Designing a minibinder against a thioesterase

A tyrosine projected from a helix of the target, a thioesterase, beside a hydrophobic patch and the exposed edge of a β-strand. This was the site occupied by a 63-residue minibinder.

Target sequence: MAADERGLVHGGFVFGLADYAAMLAVNDPNVVLGGAETRFLKPVRVGERLEARARIEETDGRKSRVKVEVLRDSEAVMTGTFSCFTLDRHVFDRP

Starting binder: ELLRVDEAIVRLDLDTGRFYVEEPFRDEDGGLVRRVRYFDRDADESENPPLARFRRLFRALLR

Modelled complex:
């Protein structure tokens, strides 16, 4: 369940939104998430408007480090660094 | 400051389920530009596979 009975949005949803933004910043059909370091700073309620901003901070070969902030009313509710990898083919098509 | 081609912005309204997406996009001349798209909760998922995947994971919240 993405939110509890009192309207508190589950941290996993906020993480999912941040991950989605990170994948869009890399913009590669074969991108996969290798890891993430995150901080949940403030609770989020159903009905709120969120803005995830993702920017590639560094690229080293197939690895990209992506900084993400999730904002509510210009205030960060979550921040993180996502380590993304671009593969030469779909992860399920690799030997 | 100004958005770069290495940056994406996703705005999500949890009341309406509406997405606003700014993303890097490689145009037909090979130039890297920004593309802006809007998706309603009724949008055709075949045109946006990443959105379809995200909505499937969080379907109950995005209704």
């Amino acid at each position: 369940m993405a939110a509890d009975e009192r309207g508190l949005v589950h941290g996993g949803f906020v993480f999912g939104l941040a991950d989605y933004a990170a994948m869009l910043a890399v913009n590669d059909p074969n991108v996969v998430l290798g890891g993430a370091e995150t901080r949940f700073l403030k609770p989020v309620r159903v009905g709120e408007r969120l803005e995830a901003r993702a920017r590639i901070e560094e690229t080293d070969g197939r690895k990209s480090r992506v900084k993400v902030e999730v904002l509510r009313d210009s205030e960060a509710v979550m921040t993180g660094t996502f380590s993304c990898f671009t593969l030469d083919r779909h992860v399920f098509d690799r030997p | 400051e100004l958005l770069r081609v290495d940056e994406a912005i996703v705005r999500l309204d949890l009341d309406t389920g509406r997405f606003y997406v700014e993303e890097p996009f490689r145009d037909e001349d090979g130039g890297l530009v920004r593309r802006v798209r809007y998706f309603d909760r009724d949008a055709d998922e075949s045109e946006n596979p990443p959105l379809a995947r995200f909505r499937r994971l969080f379907r109950a919240l995005l209704r």

All structures and changes in binding described here were computed, and none was measured at the bench. The binder's first strand paired with the target's strand edge, while its helix lay against target F13, L17 and Y20. Each variant was built on the best design so far, called the reference, and compared with it. Mutations always refer to the binder.

1. V10Y+L61W was predicted to be damaging. Binder V10 had nestled against target L17, Y20 and A21, and binder L61 against target A2 and F13. No reliable complex emerged afterward. Crowding seemed plausible, although either large ring could have caused it.

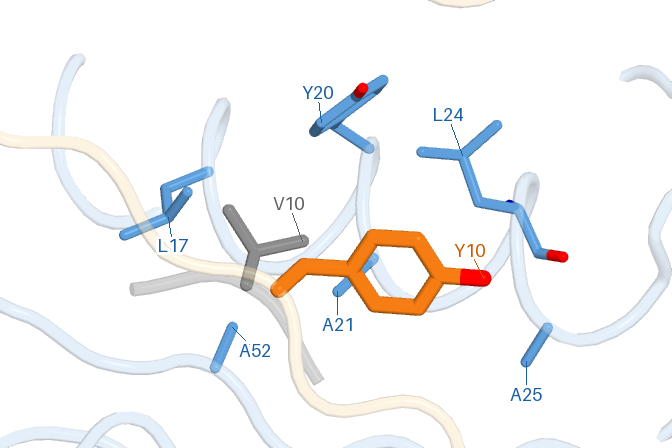
V10Y is shown with the old side chain gray, the new one orange, and target residues including L17, Y20 and A21 blue. Only one of the repeated predictions is pictured each time, with dashes for its possible hydrogen bonds; a bond that most other predictions lack is treated as absent in the text.

2. V10W+F58S was computed to be unfavorable, and the binder could not be placed with confidence. Tryptophan may have overfilled the valine's space, while serine was probably too small to replace the contact between binder F58 and target F13.

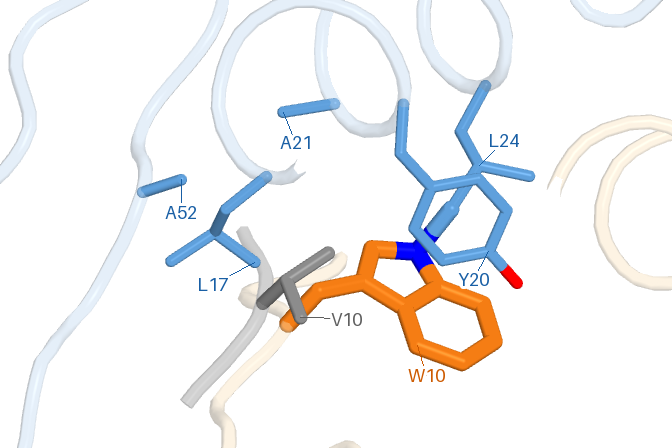
V10W is shown among target L17, Y20, A21 and L24.

3. L2R+L12V+P50R was predicted to be advantageous and became the reference. Binder residue 12 kept its backbone hydrogen bond to target L50, but its side chain shifted from target F13 to L17. Binder R50 preserved proline's contact with target Y20 and added a hydrogen bond to the backbone of target P29, something proline cannot donate. Binder residue 2 had no steady contact either way, and no single mutation could be credited.

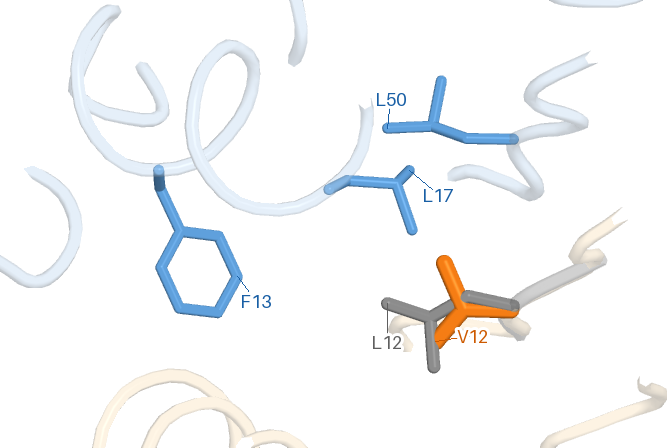
L12V appears beside target F13, L17 and L50.

4. I9T+L14I+F54L was predicted to be severely damaging. Binder I9 had rested on target E51 and R53, binder L14 on target G47, E48 and L50, and binder F54 on the target helix. With three sites altered and no dependable structure, the cause remained open.

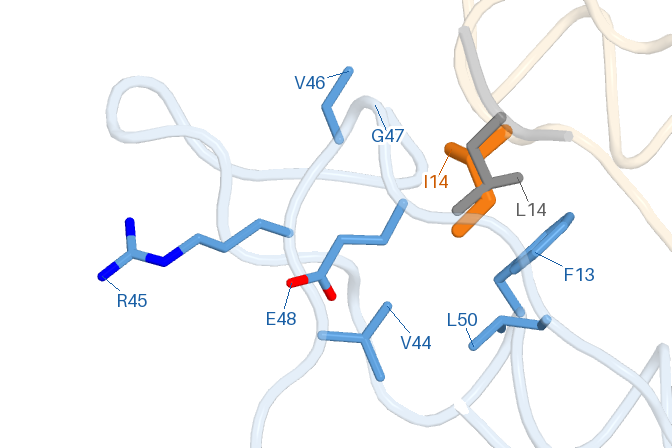
L14I is drawn with target F13, G47, E48 and L50.

5. V5A+L14W was computed to be strongly unfavorable, leaving no credible binding mode. Binder V5 had made no lasting contact, whereas binder L14 had tucked against a target loop and hydrogen-bonded to its E48 backbone. The bulky indole was therefore the likelier problem.

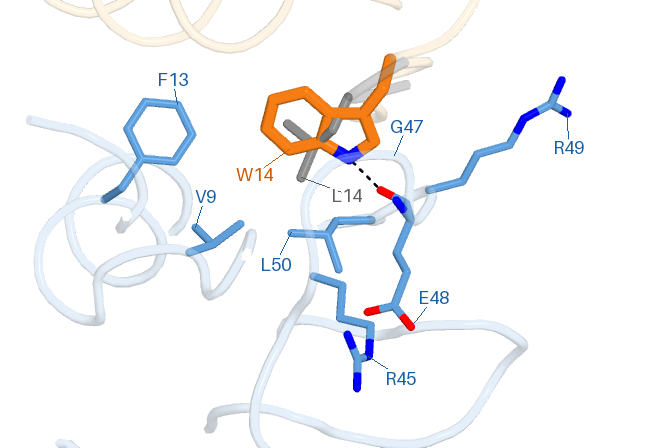
L14W appears near target F13, G47 and E48.

6. E7L+V10M+F58Y was predicted to be highly damaging. The original side chains had touched target R55, the patch around target A21, and target F13 and L17, respectively. The new placement was uncertain, but methionine, like the earlier rings, may have been too long for binder position 10.

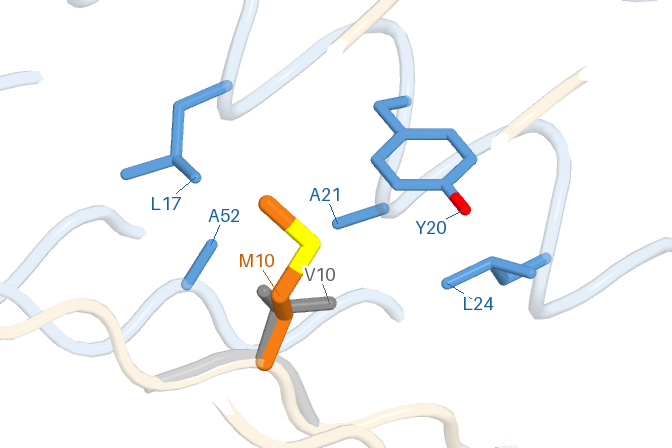
V10M is shown with target L17, Y20 and A21.

7. For D13L+E23D, the computed effect was very unfavorable, with no trustworthy complex. Leucine could not maintain the salt bridge from binder D13 to target R49, and shortening binder E23 may have withdrawn it from target L24. Either loss could have mattered.

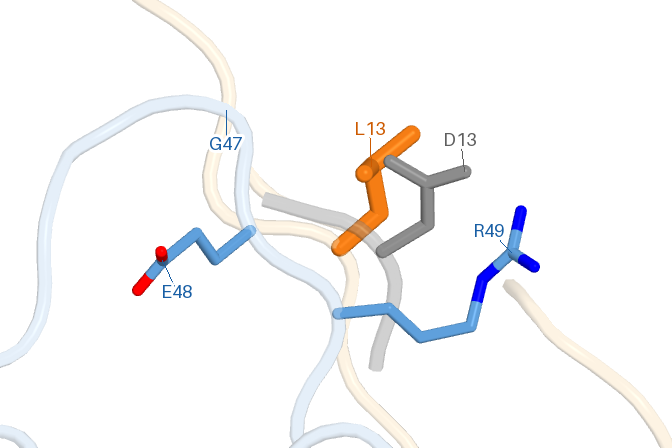
D13L is drawn beside target G47, E48 and R49.

8. V5G+E23Q+F54L+F58W was computed to be favorable, and all four mutations were carried forward. Binder L54 retained contacts with target G16, L17 and Y20 and added F13, while binder W58 kept target F13 but gave up L17. Binder Q23 stayed on target L24, and binder residue 5 still had no steady partner. Shrinking one helix residue while enlarging another a turn away may have improved the fit, although that pair was not tested alone.

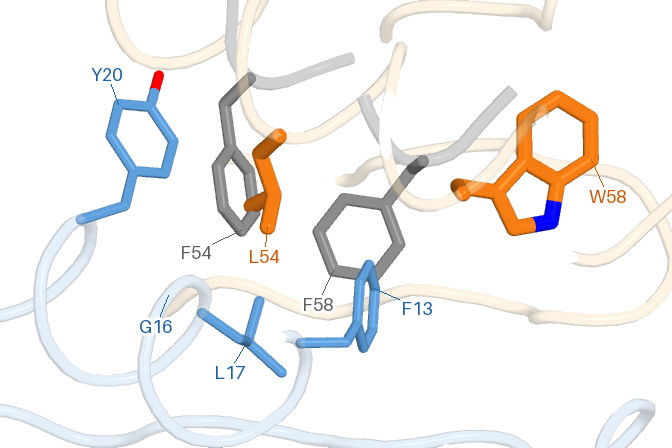
F54L+F58W is shown against target F13, G16, L17 and Y20.

9. I9T+L57R was predicted to be severely damaging. Binder T9 kept target E51 but lost R53. Binder L57 had leaned on target F13, whereas arginine only grazed target G12 and G16. Putting a charge beside this hydrophobic surface was a plausible cost, though this variant could not separate the two mutations.

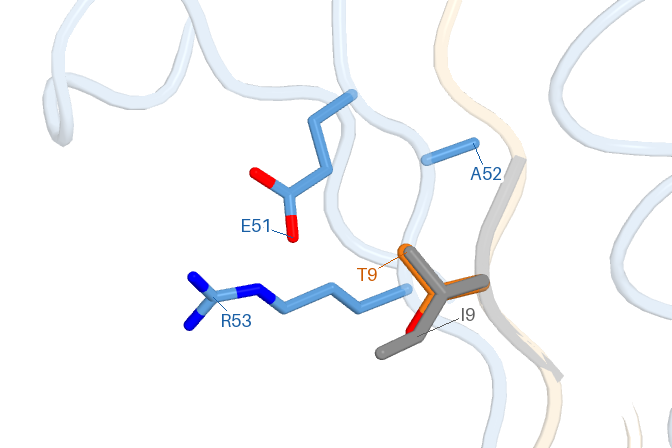
I9T appears alongside target E51, A52 and R53.

10. E7V+D13E+Q23Y was computed to be strongly unfavorable. Valine still touched target R55 but forfeited the salt bridge to it. Meanwhile, binder E13 formed a salt bridge with target R49, and binder Y23 reached target N27 as well as L24. With further gains and losses elsewhere, the contacts did not clearly explain so large a decline.

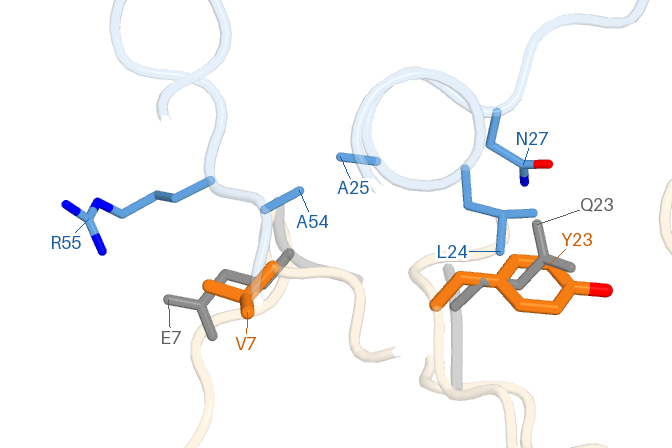
E7V+Q23Y is drawn with target L24, N27 and R55.

11. A8D+L57V was predicted to be highly damaging and gave no reliable arrangement. Binder A8 had fitted against target L24 and A25 while pairing with the backbone of target A54, so aspartate probably buried a charge in tight, nonpolar surroundings. Shortening binder L57 may also have cost its contact with target F13.

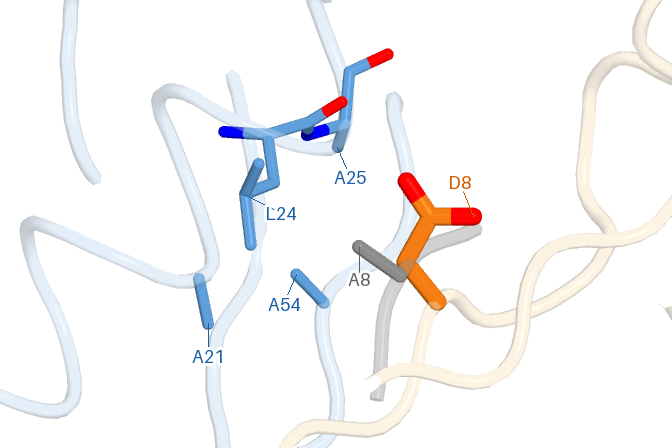
A8D is shown among target A21, L24, A25 and A54.

12. With L3M+L14V+Q23M+L51A, the computed result was very unfavorable, and the binder's position became uncertain. Binder L3 had lacked a steady partner, but binder L14, Q23 and L51 had touched target F13, L24 and Y20, respectively. Trimming two interface leucines may have removed too much hydrophobic surface.

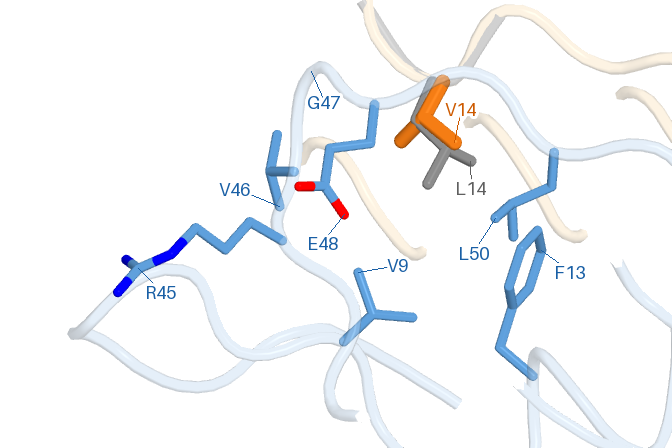
L14V appears with target F13, G47, E48 and L50.

13. I9V+V10I+F25H+L54F was predicted to be severely damaging, with no convincing complex to inspect. Binder I9 had lain along the target strand, and binder F25 had only brushed target N27. Isoleucine may have crowded the space by target L17 and A21, or the restored phenylalanine may have fitted poorly beside binder W58.

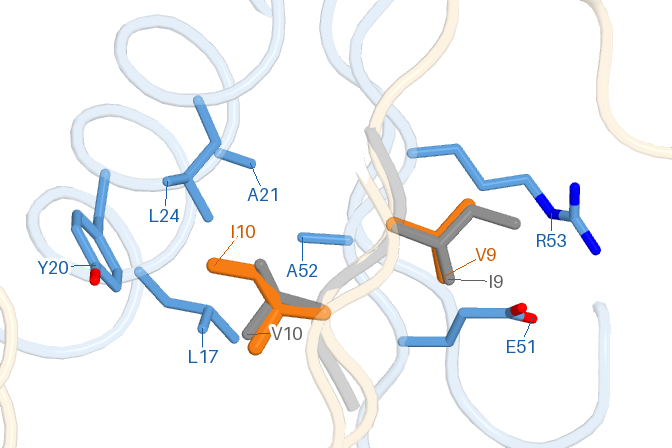
I9V+V10I is shown near target L17, Y20, A21, E51 and R53.

14. G31N+L62M was predicted to be advantageous and became the reference. Neither original residue had made steady contact. Binder N31 still made none, but binder M62 reached target V46, suggesting that its flexible side chain extended the hydrophobic interface at the end of the helix.

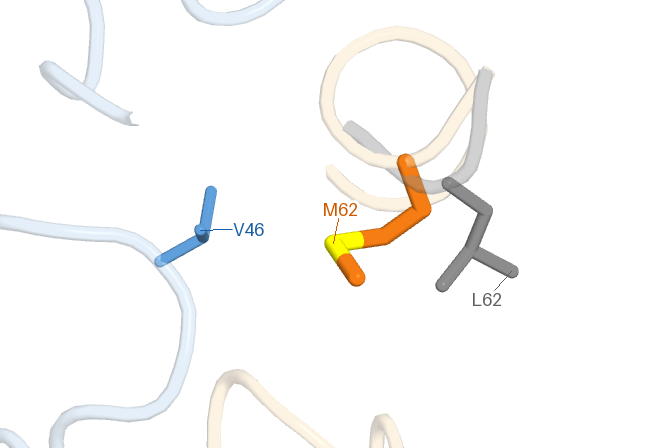
L62M is drawn beside target V46.

15. D6L+N48D was computed to be favorable, and both mutations were kept. Unlike the asparagine, binder D48 lay against target Y20 and hydrogen-bonded to it, a natural pairing of carboxylate and phenol. Binder V21 also gained contact with that ring. Binder residue 6 lost its backbone hydrogen bond to target I56 and now only skimmed the strand, so the gains around the tyrosine may have outweighed that loss.

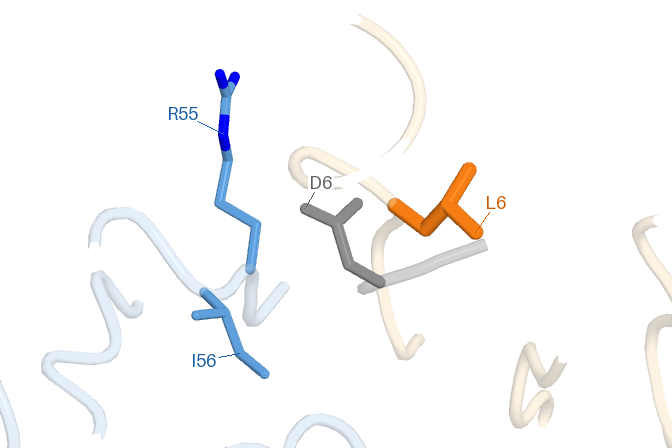
D6L appears next to target R55 and I56.

16. L14I+V21I was predicted to be tolerated, with essentially no change, so the reference stood. Binder I14 lost target G47 but kept F13, L50 and the backbone bond to E48. Binder I21 kept target Y20 and lost L24. Preserving size and hydrophobicity at position 14 apparently sufficed, making L14I a less likely sole cause of the decline in variant 4.

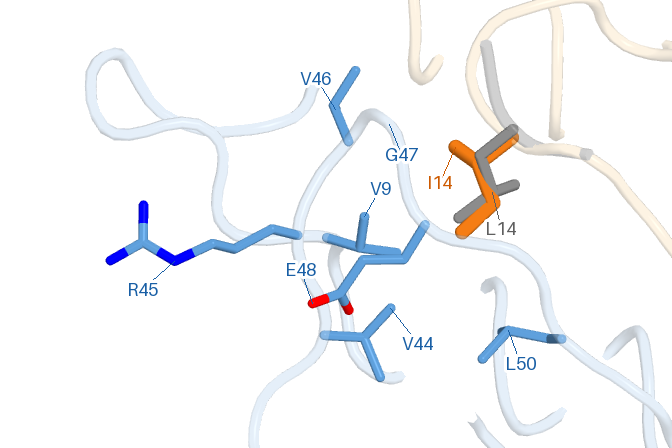
L14I is shown with target G47, E48 and L50.

17. A8E+R50L was computed to be strongly unfavorable and yielded no dependable structure. Glutamate, like aspartate earlier, probably suited the small space by target L24 and A25 poorly. Binder R50 had also touched target Y20 and M23 and donated a hydrogen bond to the backbone of target V31, which a leucine side chain could not supply.

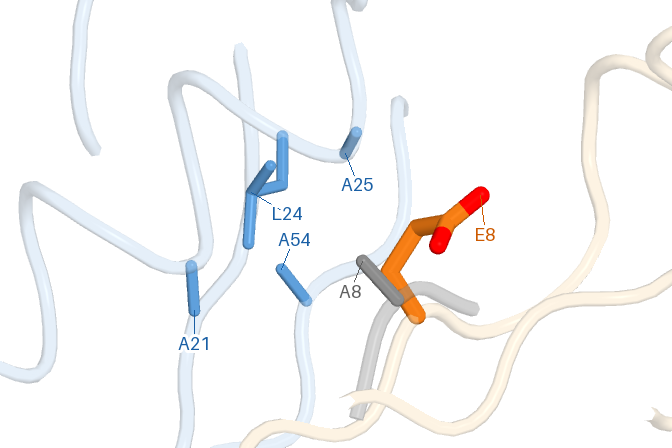
A8E is drawn among target A21, L24, A25 and A54.

18. Y20R+F25L was predicted to be advantageous and became the reference. Binder residue 20, distinct from the target's tyrosine, had no steady contact before or after, and binder residue 25 continued to graze target N27. Binder L61 gained target A3, but the contacts offered little explanation for the improvement.

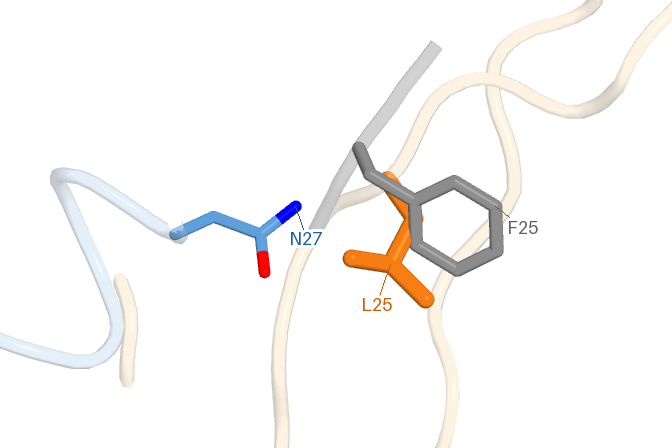
F25L appears beside target N27.

19. I9T+E28A was computed to be about neutral and was not carried forward. Binder T9 again kept target E51 and lost R53, while binder residue 28 remained without a steady partner. Binder E7 lost its salt bridge to target R53, but new backbone hydrogen bonds from binder L3 and L6 may have compensated. This tolerance pointed toward L57R as the main liability in variant 9, although the backgrounds differed.

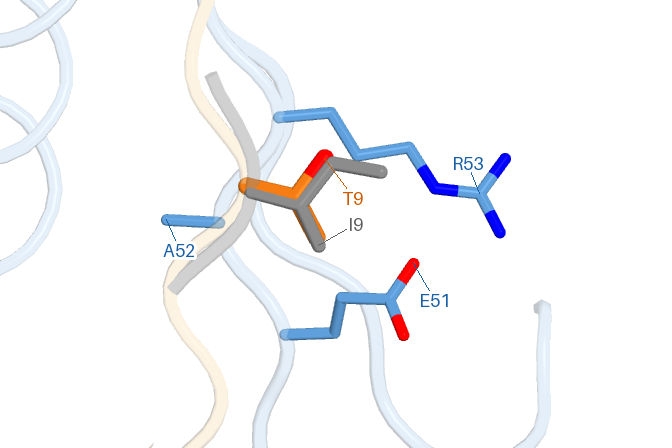
I9T is shown alongside target E51, A52 and R53.

The best design overall was variant 18, whose modelled interface was confident and far more favorable than that of the starting binder.

Final binder: ERLRGLEAIVRVDLDTGRFRVEQPLRDEDGNLVRRVRYFDRDADESEDPRLARLRRLWRALMR

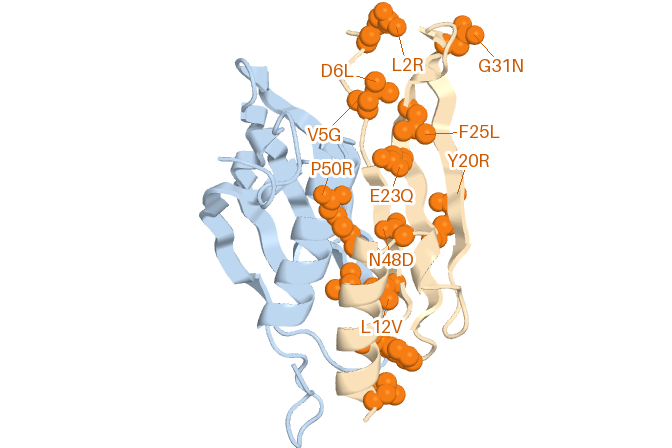
The final complex is shown with the target pale blue, the binder pale orange, and side chains that differ from the start as orange spheres.

Taken together, the predictions favored a binder strand whose positions 8, 10, 12 and 14 paired with the backbone of target A54, A52, L50 and E48. Their preferred side chains were nonpolar and closely sized: alanine at 8, valine at 10 and 12, and leucine or isoleucine at 14. Between them, binder E7, R11 and D13 offered complementary charges to target R53 and R55, E51, and R49, respectively.

Along the target helix, the predictions favored surrounding Y20 with binder V21, R50, L51 and a hydrogen-bonding aspartate at 48, and covering target F13 with binder leucines at 54 and 61. They argued against acids at binder position 8, anything larger than valine at 10, a marked size change at 14 and arginine at 57. Each of those cautions remained an inference, because every variant carried more than one mutation.